A binder to this site on a helix-turn-helix transcriptional regulator from Nocardiaceae faced a mixed chemical problem: aromatic and aliphatic side chains lay among charged ones, and helices gave way to loops with exposed backbone. Covering the oily surface meant also accommodating the polar groups around it. Every structure and outcome described here was computed, and none was measured.

Target sequence: MSRPVRSAVQYLERNAGTRPTLTGAAAEAHLSPSRLTHLFTQEVGIPFRRYGLWVRLRAVAEHVAAGSDLTRAAVAAGFSDSAHLSRVFKRNFGLTPSALLGMTVDSDAWPTGGPTGADPA

Starting nanobody sequence: EVQLVESGGGLVQAGGSLRLSCVASGITFPSYYMAWYRQPPGNERDWVATILDRVLFYADSVKGRFTVSRDNAKNTLYLQMNSLEPEDTATYYCWDFLYDIWGQGTLVTVSS

Predicted structure:
Amino acid sequence: MSRPVRSAVQYLERNAGTRPTLTGAAAEAHLSPSRLTHLFTQEVGIPFRRYGLWVRLRAVAEHVAAGSDLTRAAVAAGFSDSAHLSRVFKRNFGLTPSALLGMTVDSDAWPTGGPTGADPA
Amino acid sequence: EVQLVESGGGLVQAGGSLRLSCVASGITFPSYYMAWYRQPPGNERDWVATILDRVLFYADSVKGRFTVSRDNAKNTLYLQMNSLEPEDTATYYCWDFLYDIWGQGTLVTVSS
Repeated sequence: MSRPVRSAVQYLERNAGTRPTLTGAAAEAHLSPSRLTHLFTQEVGIPFRRYGLWVRLRAVAEHVAAGSDLTRAAVAAGFSDSAHLSRVFKRNFGLTPSALLGMTVDSDAWPTGGPTGADPA
Repeated sequence: EVQLVESGGGLVQAGGSLRLSCVASGITFPSYYMAWYRQPPGNERDWVATILDRVLFYADSVKGRFTVSRDNAKNTLYLQMNSLEPEDTATYYCWDFLYDIWGQGTLVTVSS
């Protein structure tokens, strides 16, 4: 990955709970927003917006694994409320509300990470 | 190119067990946000289970019988299917949220 794209990835990772923006990422990368989205897709293989959503969903999962209920996890990850998060889950995964209520945590699973992520031993 | 390949399907008697695998290749980094779906013959594709980092979700019809797990060293998602019923007969697909890609599927047939 080029330095500008690495900067954009790091910006998204740092700002998972604070609603990162394309404009903010572009400023960090010293690129125009249009150039950043093109270069990000070319080098990462994933649209900037989808990567940003993935980072926020990871933050939800981390808060849930730490014992938060879904409502607190959603707000901590920058979603407006649990209903907003539920719509995102339904749109992207097709989950029902009952499935969300029945979620479990696998303590043996490794944390999710982007380019800087690592598997705990 | 990012690819997902399912395997482990086959013919099994009711009450039996199978373990499906979904191997990811060509990925820049693991997403850890993956799901299993199934398509019964002549029907629509149905959601089965999702792993979202360490958080697991199951469809009511499979809860208690199916278990999702992941081996990050092998970039492999698993679906352990126990107490199989004829209604579980379907082609099973894995899907990766981050890359928005599907595998080609693996057929599971549960005979009475």

Residues were numbered sequentially along each chain, not by an antibody scheme. Each trial made substitutions in the template, meaning the best binder up to that point, initially the starting nanobody.

## Trial 1: Y33D and F57E

Binder Y33, in CDR1, lay against target W54, L57 and R58 and hydrogen-bonded to the R58 backbone. Binder F57, in CDR2, touched target L95, L100 and M103. The variant was expected to bind far more weakly than the template. No reliable pose emerged, plausibly because two carboxylates now faced largely nonpolar surfaces, where shedding water is costly.

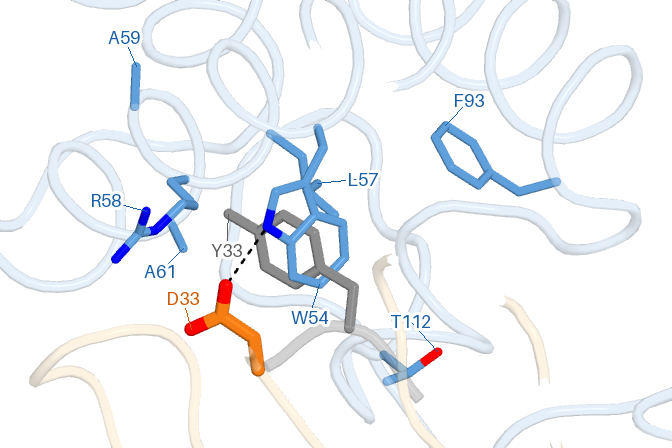
Y33D near target W54, L57 and R58, with the old side chain gray, the new one orange and target residues blue. These views use one predicted model apiece and draw its polar contacts as dashes; the text counts only contacts that most of the models share.

## Trial 2: L56V and F57Y

Binder L56 paired its backbone with that of target T104 and rested on D106, while binder F57 occupied the patch at target L95, L100 and M103. The model suggested lower affinity. The binding geometry was uncertain. Tyrosine may have brought an unsatisfied hydroxyl into the patch, or the shorter valine may have fitted less well.

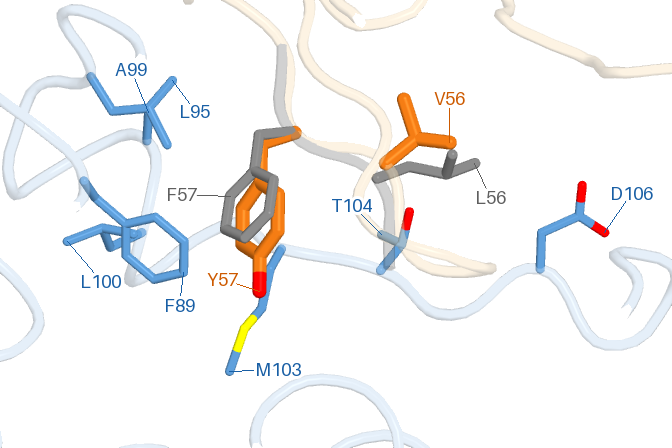
F57Y and L56V, overlaid on the template pose, near target L95, L100, M103, T104 and D106.

## Trial 3: Y32H, R54D and F57I

Binder Y32 grazed target W110, binder R54 made a backbone hydrogen bond with target D106 and touched A109, and binder F57 covered its nonpolar patch. The computed outcome was strongly negative for binding. The variant could not be placed with confidence. Repulsion between the new aspartate and target D106 was one possibility, but no substitution was isolated.

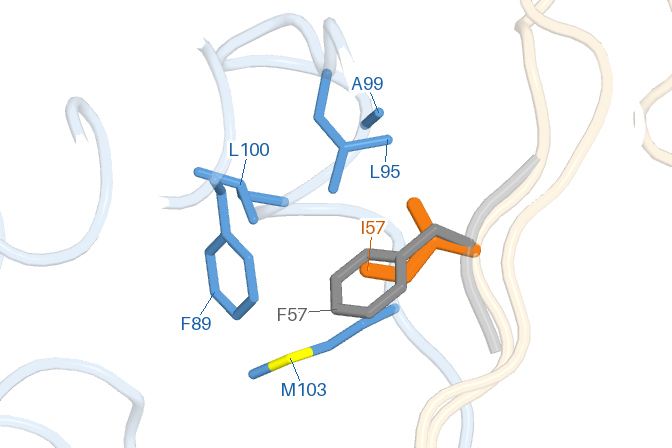
F57I, overlaid on the template pose, near target F89, L95, L100 and M103.

## Trial 4: T50Q

Binder T50, in CDR2, sat against target F93. With T50Q, the binder was predicted to grip the target less well. No dependable pose was found. The longer, more polar glutamine probably fitted poorly where compact threonine had met the aromatic ring.

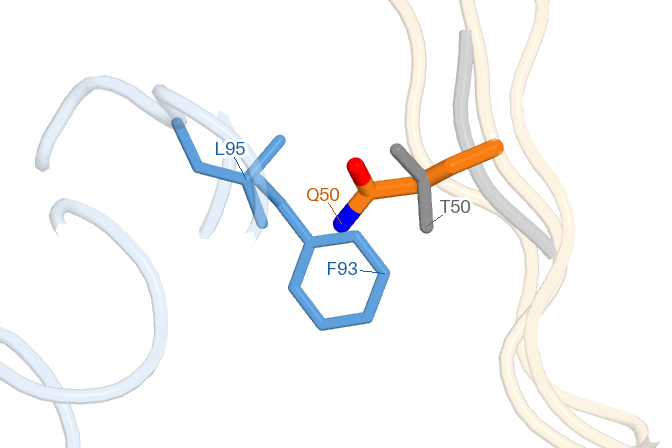
T50Q, overlaid on the template pose, beside target F93 and L95.

## Trial 5: Y33A, D53G and F57I

Binder Y33 contacted target W54, L57 and R58, binder D53 lay near the like-charged target E62, and binder F57 met target L95, L100 and M103. Per the model, binding moved upward, and this variant became the template.

Binder A33 touched only target W54, G53 skimmed target W54 and W110, and I57 lay on target A99, L100 and M103. Binder L52 left target F89 and F93 for W54, L57 and A61. Relief of charge repulsion and room to repack were plausible causes, though the credit could not be divided. Evidently F57I, also present in trial 3, was tolerable in this combination.

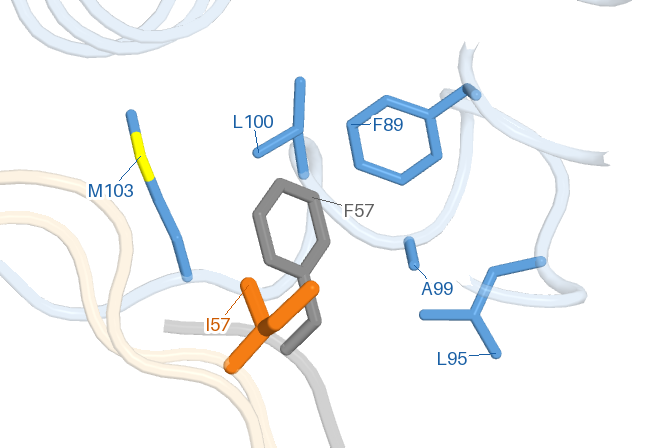
F57I among target L95, A99, L100 and M103.

## Trial 6: I51D and G53N

In CDR2, binder I51 had no persistent target contact, and binder G53 brushed target W54 and W110. The variant was expected to bind much more weakly than the template.

Binder N53 touched target R58 and hydrogen-bonded to E62, while D51 made no steady contact. The pose shifted, binder A33 and L52 lost target W54, and binder R54 lost a salt bridge to target E62. Position 51 usually faces a nanobody's core, so a charge there may have distorted CDR2; alternatively, position 53 lacked room for asparagine.

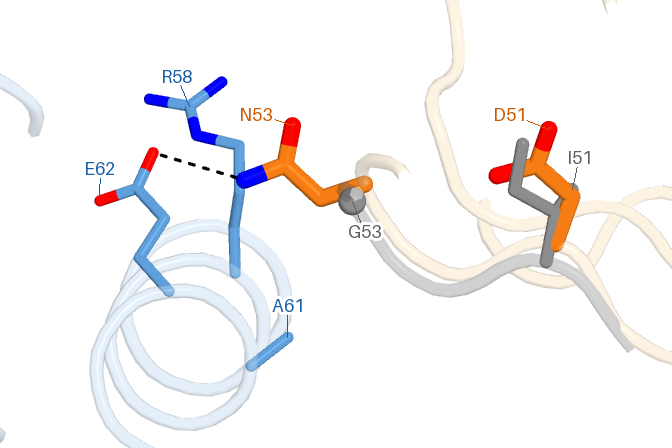
G53N and I51D, with the template overlaid on the new pose, near target R58, A61 and E62.

## Trial 7: Y32L and G53P

Binder Y32 now rested on target W54 and W110, both of which binder G53 lightly touched. The model suggested far lower affinity. No convincing pose remained. Proline cannot adopt many backbone angles open to glycine, and leucine lacks a flat ring to lay against tryptophan; either could have been responsible.

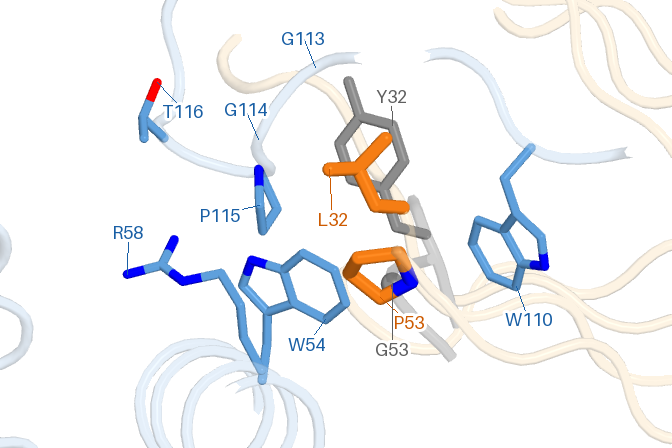
Y32L and G53P near target W54, R58 and W110.

## Trial 8: F29Y and A33L

In CDR1, binder F29 contacted target M1, V44 and P120, and binder A33 touched target W54. The computed outcome was positive for binding, and both substitutions entered the template.

Binder Y29 settled on target V44, I46 and Y51, and binder L33 reached target W54, L57 and F93. Binder Y32, W47 and L52 gained target R58, A99 and F89, respectively, although some contacts were lost, including the salt bridge from binder R54 to target E62. Fuller coverage of the hydrophobic helical surface probably outweighed those losses, but neither substitution was tested alone.

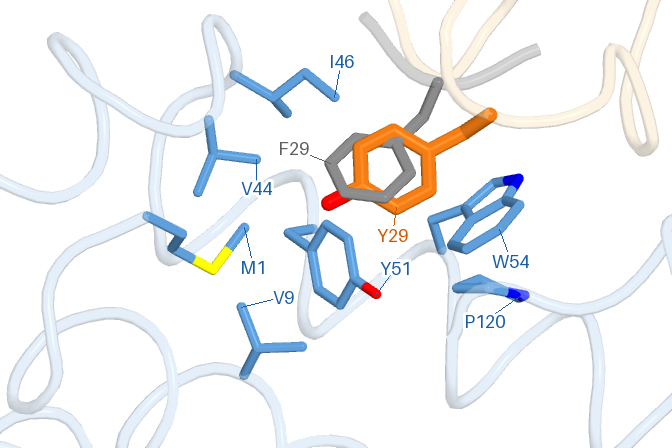
F29Y near target V44, I46 and Y51.

## Trial 9: P30D

Binder P30, in CDR1, lay against target W110. With P30D, the binder was predicted to grip the target better, and the substitution was carried forward. Binder D30 kept target W110 and added T116. That modest change did not fully explain the gain; releasing proline's backbone constraint may also have helped the loop fit.

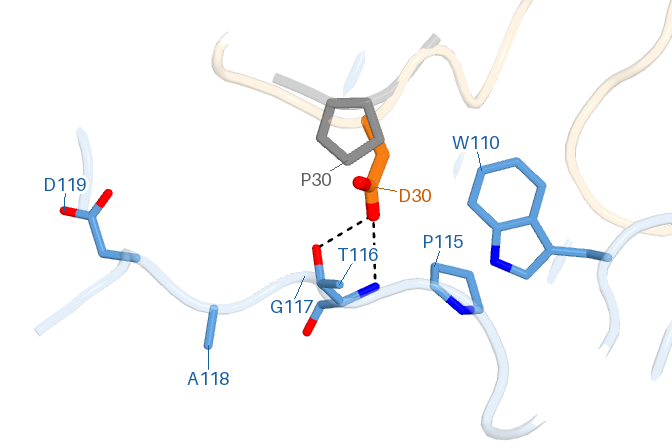
P30D near target W110, P115 and T116.

## Trial 10: I51V, L52F and R54G

Binder I51 grazed target A109, and binder L52 contacted target L57, A61 and F89. Binder R54 touched target S107 and W110 and hydrogen-bonded to the backbones of D106 and W110. Per the model, binding moved downward.

Binder V51 made no lasting contact, F52 exchanged target L57 for V60, and G54 retained only the backbone bond to target D106. Binder Y29 also lost target V44, I46 and Y51. Removing a side chain from the target loop, or wedging a ring against the helices, may have loosened the wider fit.

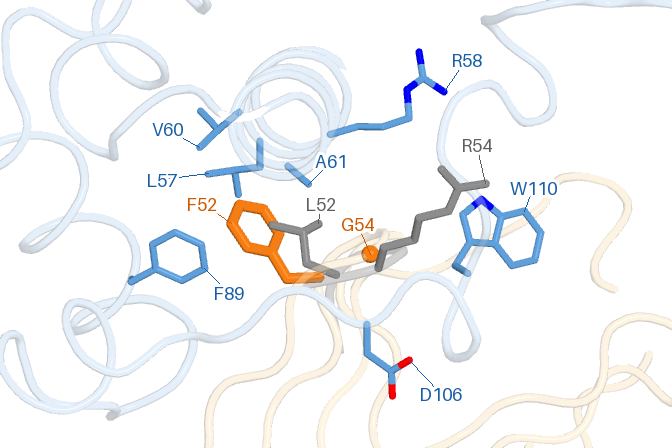
R54G and L52F near target L57, V60, A61, F89, D106 and W110.

## Trial 11: R54H

Binder R54 lay along the target loop at D106, S107 and W110. The variant was expected to bind about as tightly as the template, which was retained. Binder H54 touched target A65, S107 and W110 and hydrogen-bonded to the backbones of D106, S107 and W110. Packing and hydrogen bonding therefore seemed to matter more here than a full positive charge.

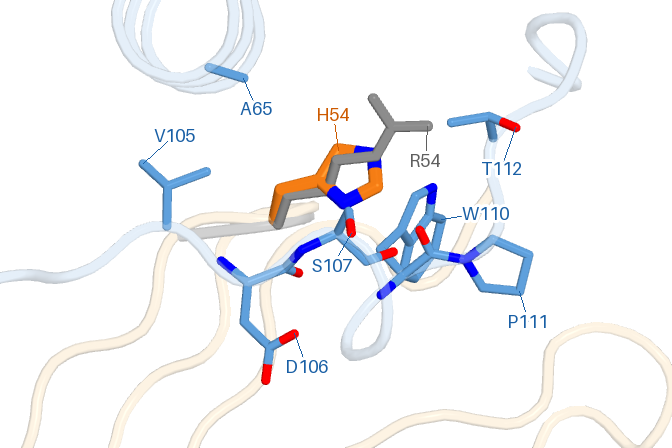
R54H near target A65, D106, S107 and W110.

## Trial 12: D30L, Y99I and D100W

Binder D30 touched target W110 and T116. In CDR3, binder Y99 rested on target I46, and binder D100 formed a salt bridge with target R50. The model suggested much lower affinity. No pose could be assigned confidently. Replacing the charge partner of target R50 with bulky tryptophan was a likely contributor, although the other substitutions could have shared the blame.

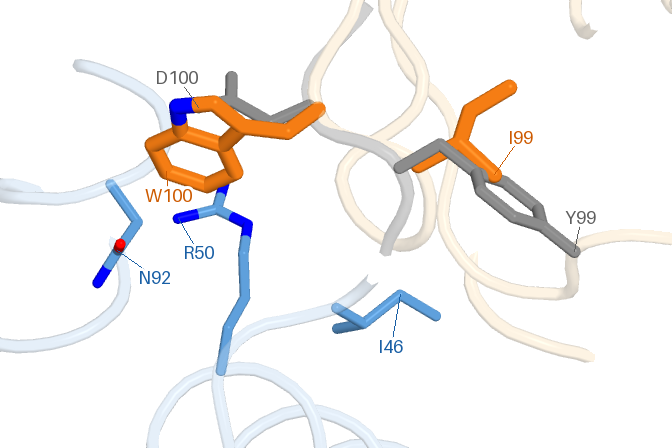
D100W and Y99I, overlaid on the template pose, near target I46 and R50.

## Trial 13: I51S, L52I and V55S

Binder I51 skimmed target A109, binder L52 met target L57, A61 and F89, and binder V55 covered target A61, V64 and M103. The computed outcome was sharply negative for binding. The complex had no reliable geometry. The serines probably weakened nonpolar packing within the binder and against the target, and isoleucine's different branching may have added strain.

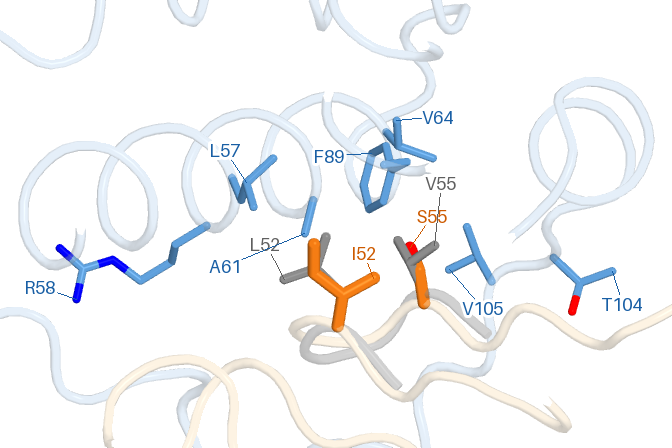
L52I and V55S, overlaid on the template pose, near target L57, A61, V64 and F89.

## Trial 14: S31P and F97L

Binder S31 lightly touched target W110. Binder F97, in CDR3, nestled among target R50, L53, W54, L57, N92 and F93, with a backbone hydrogen bond to R50. This variant was predicted to grip the target far less well.

In a different pose, binder L97 kept that bond but lay on target L95 and L100, and binder P31 had no steady contact. Leucine probably could not fill the ring's pocket, though proline may also have disturbed CDR1.

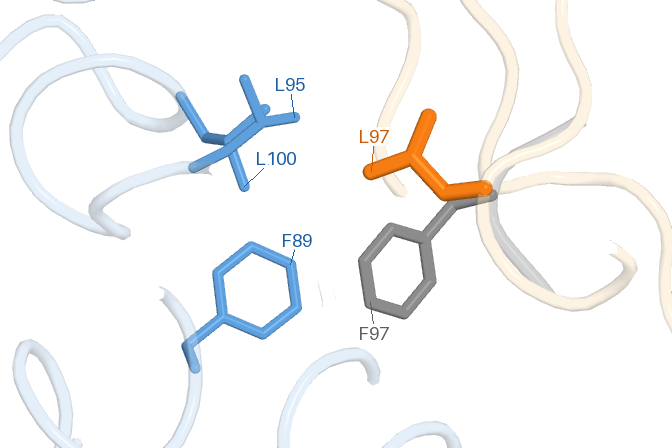
F97L, with the template overlaid on the new pose, near target F89, L95 and L100.

## Trial 15: L56I and L98V

Binder L56 paired with the backbone of target T104 and touched D106, while binder L98 contacted target I46, Y51 and W54. Per the model, binding declined.

Binder I56 still hydrogen-bonded to target T104 but no longer rested on D106, and the shorter V98 lost target Y51. Binder Y32 also lost target A61, and binder R54 its bond to target W110. Both β-branched replacements appeared to have less reach than leucine.

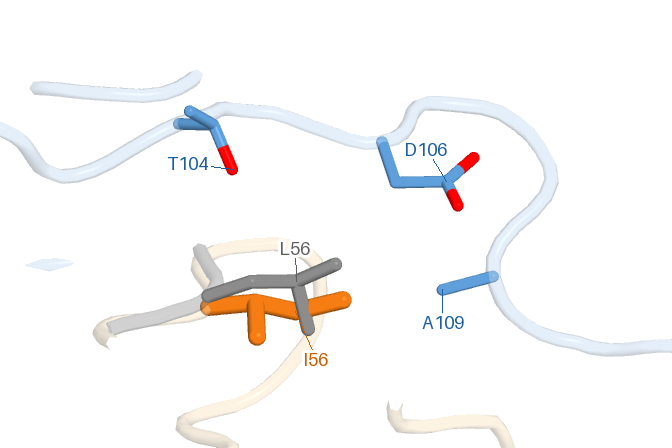
L56I near target T104 and D106.

## Trial 16: L56I and F97M

Binder L56 lay along target T104 and D106, and binder F97 filled the pocket lined by target L53, W54, L57 and F93. The variant was expected to bind far more weakly than the template.

The pose changed, leaving binder I56 without steady contact and M97 only grazing target R50. Because L56I had accompanied a smaller loss in trial 15, suspicion fell mainly on exchanging the rigid ring for flexible methionine.

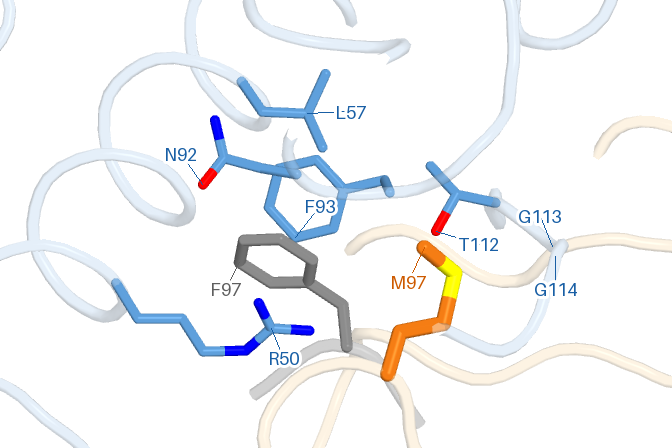
F97M near target R50, L57, N92 and F93.

## The resulting design

The best design overall came from trial 9 and differed from the start by F29Y, P30D, Y33L, D53G and F57I. It was predicted to bind far better than the starting nanobody, with a confidently modelled interface.

Final sequence: EVQLVESGGGLVQAGGSLRLSCVASGITYDSYLMAWYRQPPGNERDWVATILGRVLIYADSVKGRFTVSRDNAKNTLYLQMNSLEPEDTATYYCWDFLYDIWGQGTLVTVSS

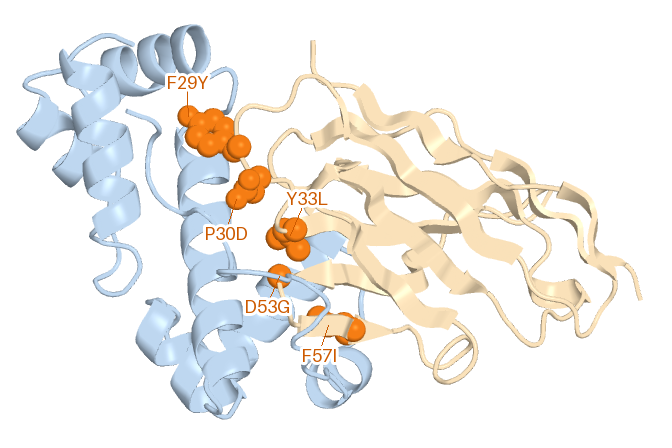
The final complex, with the target pale blue, the binder pale orange and side chains that differ from the start as orange spheres.

## What the predictions favored

The predictions favored broad hydrophobic coverage of the target helices. Binder F97 filled the pocket beside target W54 and F93, and binder Y29 and L98 covered target I46 and Y51. Aliphatic side chains at binder positions 33, 52, 55 and 57 spanned the surface from target L57 to M103, with compact binder T50 against target F93.

Along the target loop, the preferred binder paired the backbones of its residues 54 and 56 with target D106 and T104. Arginine or histidine served at binder position 54, and leucine at 56. Binder D30 and Y32 met target W110, glycine occupied binder position 53, and binder D100 paired with target R50.

The predictions argued against glutamine at binder position 50. Less directly, since these substitutions came in combinations, they disfavored charged or small polar residues on the hydrophobic patches or at position 51, an acid or proline at 53, shortening L98, and losing the ring at 97 or the carboxylate at 100.